User: What chemical problem does this site on parvalbumin, a calcium-binding protein from jawed vertebrates, pose?

Advisor: Its loops are crowded with carboxylates, with a tyrosine and a methionine among them. A binder must make up for displacing water from a very polar surface.

User: The target sequence is: MSITDILTAADIASAVSQCSAVNSFCHKKFFTTCGLSKKSETDVKKVFKVLDQDQSGYIEDAELKLFLQSFSTGARELTEAETAAFLKAGDEDGDGMIGADEFWKLVSA

The starting minibinder is: SPEAIALRNLVERLIKEAKDPELRNFLLDSLNVINKYAGDELKVIELVGKLFREYGKDFYKKFKKEMREVKQAVRELARANQ

Predicted structure:
């Protein structure tokens, strides 16, 4: 499954471009701009599976740092600050990981 | 592949170091998958990932250091197979 099966290339490009500046990433703005906030739980969880490269069911800081690259191969890494903020926003249990349900809640919030 | 060899070597090392039976069981299950599906790296990724999901989040938190190491090796294998 490719992310472009769910989100348009134009929306992805717009979302990545809007956060190209270091430390400008905001997960809520990104989800809105790329169109993910309007998708069903099923579609959002399909995107989560692309982000979860080792298929463990959980995303942690190493994978979140590469978040933008899952949408656009040439995109920058998130900074430590952006990664920490993103993880903190999605990690309800404080265990350093985001599961599929937590990701859905984060996107749909 | 070098990534598959690294994953196997890591799991074998962790088995030798593991003192908790639950951790050892996870690592032995992982090694069995790696050995059974040698040469089918996409299958290894899939089935080791399934073991993470089956053992669950509480298990992961209990053995976080070991699980982060295995998770990283699986991610490197997954990237090599993209």
């Amino acid at each position: 499954m490719s992310i472009t099966d769910i989100l348009t290339a134009a929306d992805i490009a717009s979302a990545v471009s809007q956060c190209s500046a270091v430390n400008s990433f905001c997960h809520k703005k990104f989800f809105t701009t790329c169109g993910l906030s309007k998708k069903s739980e099923t579609d959002v969880k399909k995107v989560f599976k692309v982000l979860d490269q080792d298929q463990s069911g959980y995303i942690e800081d190493a994978e979140l740092k590469l978040f933008l690259q899952s949408f656009s191969t040439g995109a920058r890494e998130l900074t430590e600050a952006e990664t920490a903020a993103f993880l903190k926003a999605g990690d309800e249990d404080g265990d350093g990981m985001i599961g599929a349900d937590e990701f859905w809640k984060l996107v749909s919030a | 592949s070098p990534e598959a060899i690294a994953l196997r070597n890591l799991v074998e090392r962790l088995i030798k170091e593991a003192k908790d039976p639950e951790l050892r069981n996870f690592l032995l299950d992982s090694l069995n998958v790696i050995n059974k599906y040698a040469g089918d790296e996409l299958k290894v990724i899939e089935l080791v990932g399934k073991l993470f999901r089956e053992y669950g989040k509480d298990f992961y938190k209990k053995f976080k250091k070991e699980m982060r190491e295995v998770k990283q090796a699986v991610r490197e294998l997954a990237r090599a197979n993209q």

Where do the answers come from?

Advisor: Structures and binding changes alike come from a computational model, not from measurements. Each step is compared with the best design so far, and mutation positions always refer to the binder.

User: The first step is Y to E at position 60, in helix 4. The tyrosine hydrogen-bonds to target E60 and rests on M97. True or false: this strengthens binding.

Advisor: False; predicted binding gets weaker, with no reliable docking. Glutamate probably repels target E60 and covers the methionine poorly.

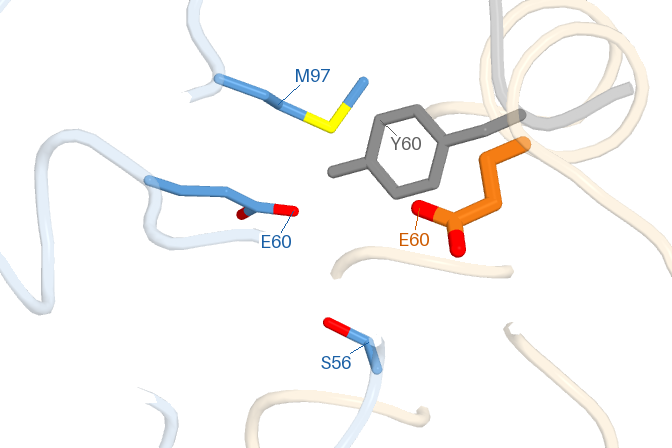
Y to E at position 60 near target S56, E60 and M97, with the old side chain gray, the new orange and target residues blue. Throughout, dashed lines are the polar contacts of just the one model drawn; the discussion ignores those that don't recur across predictions.

User: In helix 3, E46 grazes target Q55. How would you classify E to A at position 46?

Advisor: Predicted binding is essentially unchanged. Alanine also grazes Q55, so the carboxylate seems dispensable. The starting design stays.

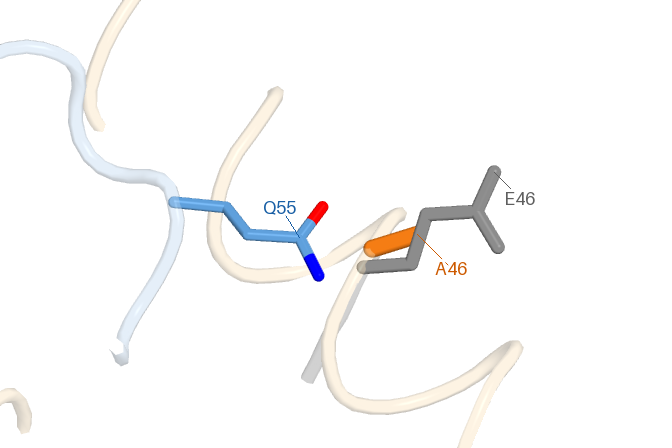
E to A at position 46, beside target Q55.

User: R75, in helix 5, forms salt bridges with target D54 and E63. Evaluate R to N at position 75.

Advisor: Predicted affinity decreases, and the binder's placement becomes uncertain. Short, neutral asparagine presumably cannot replace those bridges.

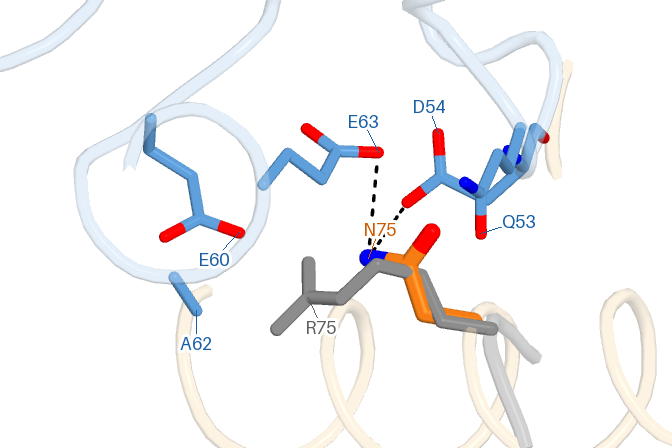
R to N at position 75, near target D54, E60 and E63.

User: K71, also in helix 5, bridges target D54 and E63 and hydrogen-bonds to S56 and the Y58 backbone. What does K to R at position 71 do?

Advisor: Positive, by prediction, and it is carried forward. Arginine keeps those bonds and adds a salt bridge to target E60, probably because its broad guanidinium group can serve more partners. Binder Y60 loses its hydrogen bond but gains packing against target S56 and Y58.

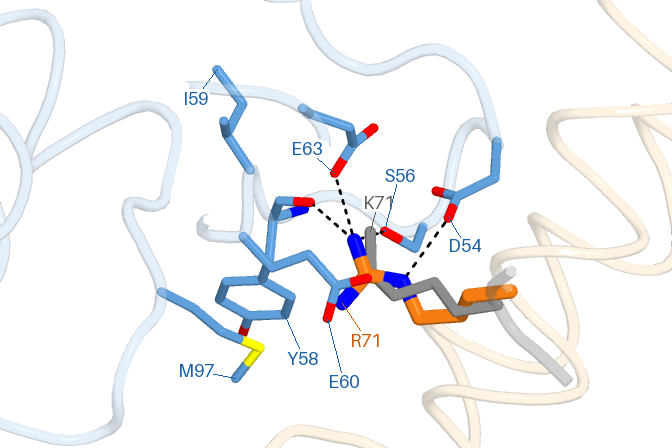
K to R at position 71, among target D54, S56, Y58, E60 and E63.

User: R75 now bridges target D54, E60 and E63 and leans on Q53. How does R to K at position 75 fare?

Advisor: It fares far worse in the model. Lysine loses the D54 bridge and the Q53 contact, and binder Y60 leaves target S56. Charge alone seems insufficient without arginine's reach and shape.

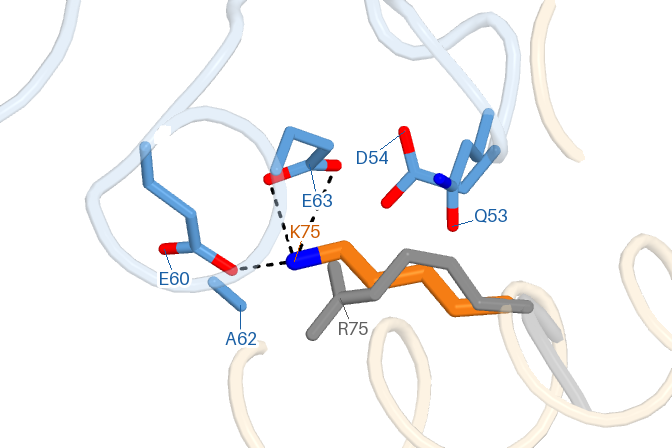
R to K at position 75, near target Q53, D54, E60 and E63.

User: Next come Y to S at position 60, R to K at position 68 and R to L at position 79. Y60 contacts target S56, Y58 and M97; R68 bridges target E60 and D61; R79 hydrogen-bonds to target Q53. Can this out-bind the best design so far?

Advisor: No, it is predicted to fall far short, with no dependable arrangement. Lost packing or lost polar bonds could be responsible, but the three effects cannot be separated.

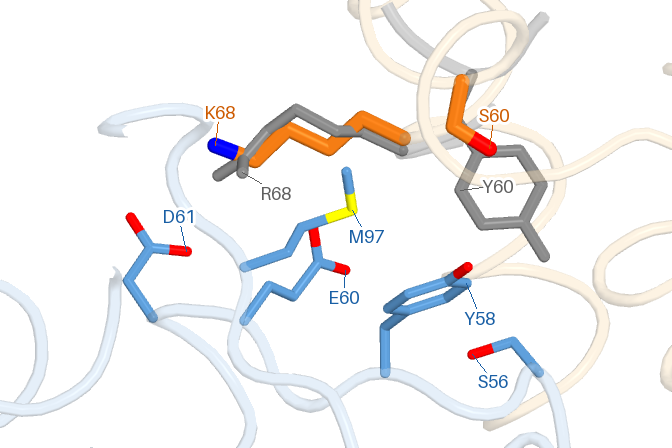
R to K at position 68 and Y to S at position 60, near target Y58, E60, D61 and M97.

User: Take I to K at position 45, R to Y at position 68 and R to E at position 71. I45 brushes target D54 and Q55, while both arginines pair with target acids. True or false: binding strengthens.

Advisor: False; predicted binding gets much weaker, and docking is unreliable. Placing glutamate among carboxylates is a plausible cause, though this step does not isolate it.

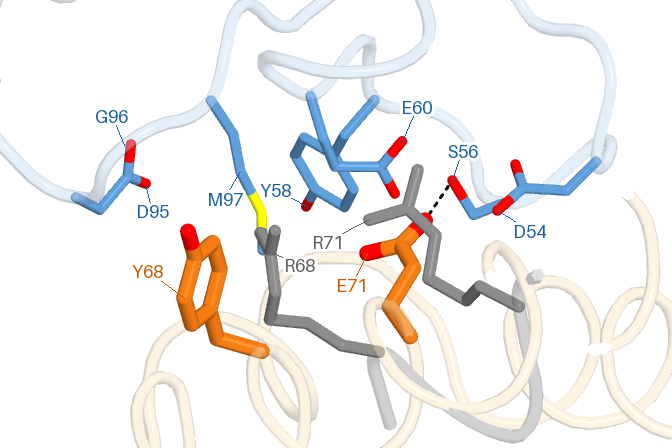
R to E at position 71 and R to Y at position 68, near target D54, S56, Y58 and E60.

User: F52, in helix 3, lies against target S56. Classify F to W at position 52.

Advisor: About unchanged, the model says. Tryptophan only skims S56, while binder K57 gains a bridge to target E102. The larger ring brings no apparent net benefit, so phenylalanine stays.

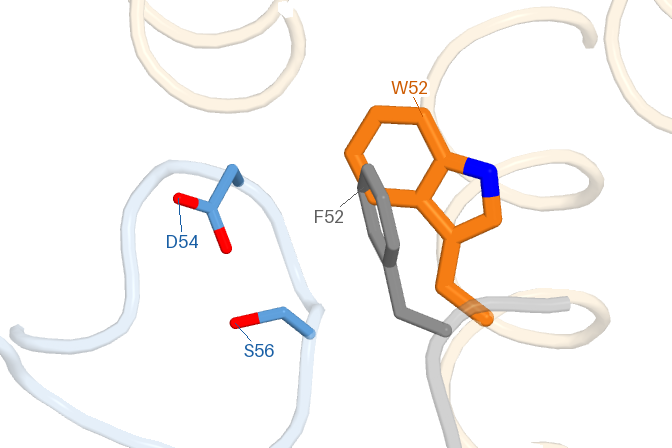
F to W at position 52, near target D54 and S56.

User: Evaluate K to E at position 57, K to R at position 61 and A to N at position 78. K57 bridges target D93 and D95 and lies along Y58 and M97; K61 touches target D95; A78 grazes target Q53.

Advisor: Predicted affinity drops sharply, leaving no credible complex. Charge reversal beside the aspartates is a suspect, but the other mutations may contribute.

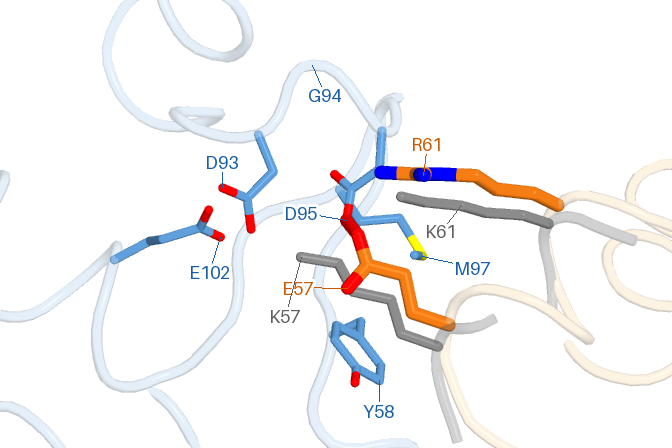
K to E at position 57 and K to R at position 61, near target D93, D95 and M97.

User: E46 still just reaches target Q55. What is the effect of E to L at position 46?

Advisor: Negative, as predicted binding goes. Leucine makes the same faint contact, and binder Y60 loses its packing on target S56. Since alanine is tolerated, bulky hydrophobic character may be the problem, though the local contacts don't explain it.

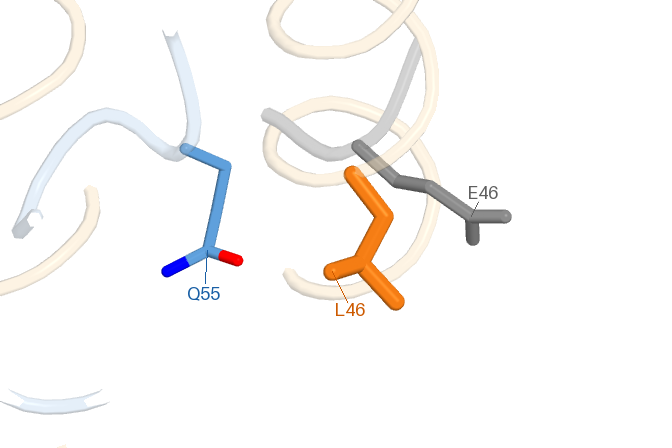
E to L at position 46, beside target Q55.

User: How does A to L at position 78 fare, where the helix 5 alanine lightly touches target Q53?

Advisor: Far worse in the prediction, with no settled placement. Leucine may be too bulky for this polar edge.

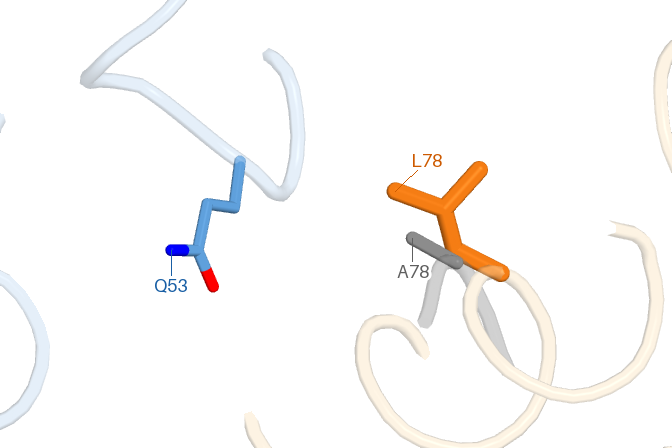
A to L at position 78, beside target Q53.

User: Can K to E at position 57 alone, replacing the helix 4 lysine that bridges target D93 and D95, beat the best design so far?

Advisor: No, its computed binding falls far short, and docking is again uncertain. This reversal is damaging by itself, most likely because attraction to the acidic loop becomes repulsion.

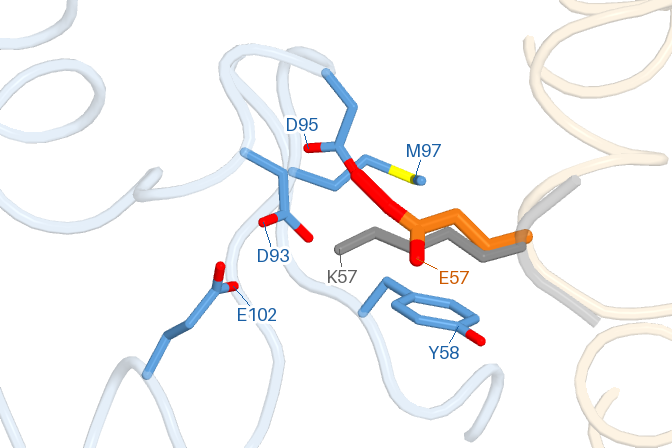
K to E at position 57, facing target Y58, D93, D95, M97 and E102.

User: True or false: A to H at position 78, the alanine at the fringe of target Q53, strengthens binding.

Advisor: False; predicted binding gets weaker. Histidine still only grazes Q53. Taken with leucine, this suggests a preference for a small side chain, although the contacts show no clear cause.

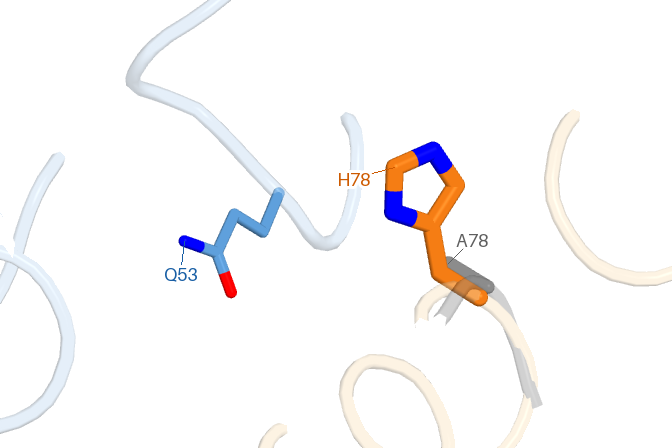
A to H at position 78, beside target Q53.

User: Classify K to R at position 57, Y to L at position 60 and Q to K at position 72. K57 bridges target D93 and D95, Y60 sits against target S56, Y58 and M97, and Q72 brushes target A62.

Advisor: Predicted binding is increased, and all three are carried forward. R57 bridges target D91, D93, D95 and E102 and hydrogen-bonds to the M97 backbone. L60 keeps the packing on target Y58 and M97, while K72 makes no lasting contact. Arginine's wider network is an appealing explanation, but no single mutation can be credited.

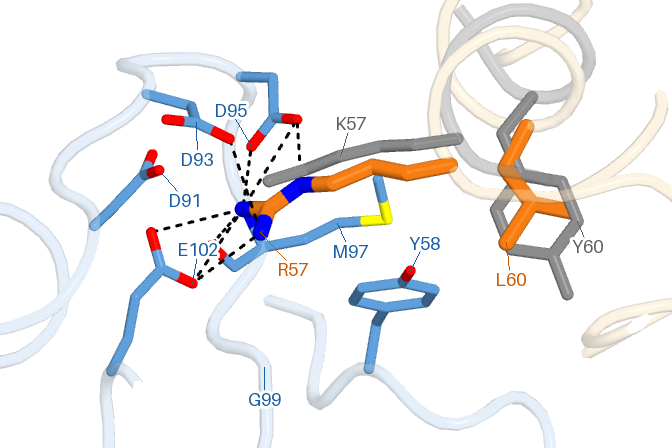
K to R at position 57 and Y to L at position 60, near target Y58, D91, D93, D95, M97 and E102.

User: Evaluate R to N at position 57, replacing the arginine in that acidic loop.

Advisor: Predicted affinity decreases greatly, and no trustworthy docking emerges. Removing the charge hurts, as does reversing it, so this loop appears to need a long cation.

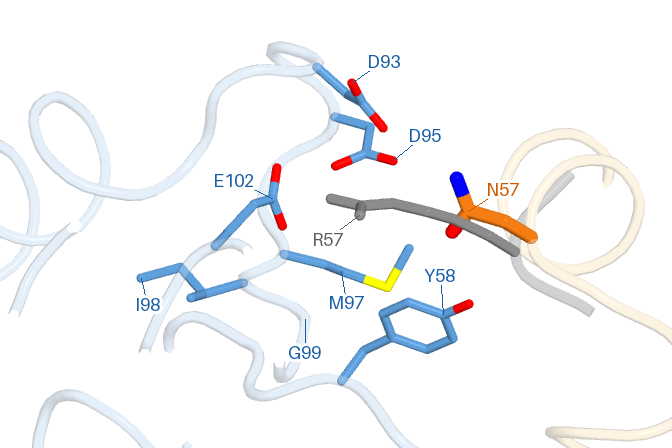
R to N at position 57, laid onto the earlier design's pose, near target D93, D95, M97 and E102.

User: Consider I to L at position 45, G to A at position 49 and R to I at position 79. I45 skims target Q55, G49 skims target D54, Q55 and S56, and R79 hydrogen-bonds to target Q53. The effect?

Advisor: Negative, and strongly so in the model. A49 presses against target Q55, L45 and I79 have no stable contacts, and binder R53 loses touch with target G57. Crowding at position 49 or the missing hydrogen bond could each matter.

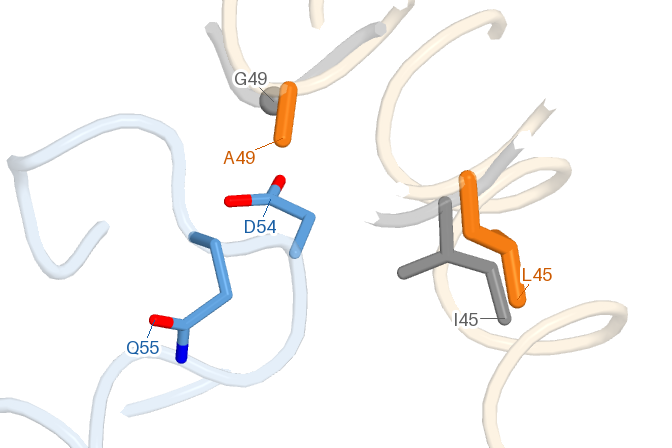
G to A at position 49 and I to L at position 45, near target D54 and Q55.

User: Binder E54, in helix 3, has no persistent target contact. How does E to D at position 54 fare?

Advisor: It fares better by prediction and is kept. Aspartate makes no persistent contact either, so the contacts leave this gain unexplained.

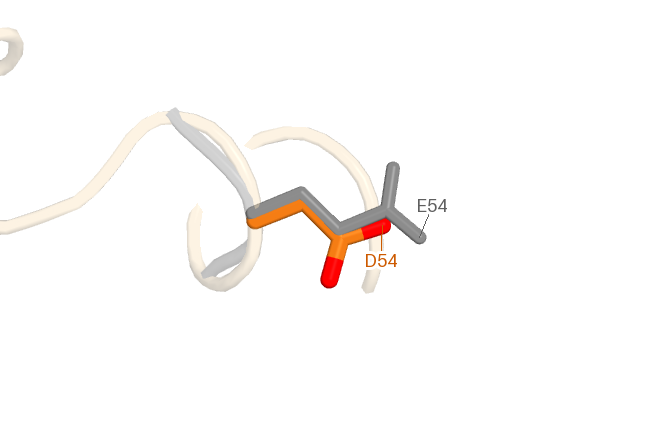
E to D at position 54, with no target residue close enough to draw.

User: Which design is best overall?

Advisor: That last one, predicted to bind far better than the start, with a confidently modelled interface. It carries D54, R57, L60, R71 and K72.

Its sequence is: SPEAIALRNLVERLIKEAKDPELRNFLLDSLNVINKYAGDELKVIELVGKLFRDYGRDFLKKFKKEMREVRKAVRELARANQ

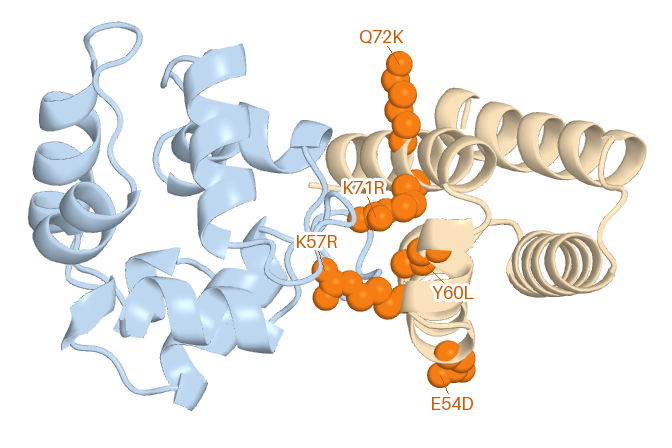
The final complex, with the target pale blue, the binder pale orange and side chains that differ from the start as orange spheres.

User: What does this target want from a binder?

Advisor: The predictions favor long cations that meet several carboxylates at once: binder R57 in the target loop from D91 to E102, and R71 and R75 around target D54, E60 and E63. Arginine outperforms lysine at 71 and 75, while at 57 that comparison is not isolated. Binder R68 adds bridges to target E60 and D61, position 60 suits leucine or tyrosine against target Y58 and M97, and binder F52 and R53 rest on target S56.

They disfavor acids at binder positions 57 and 60, short neutral residues at 57 and 75, leucine at 46, and bulky replacements for alanine at 78.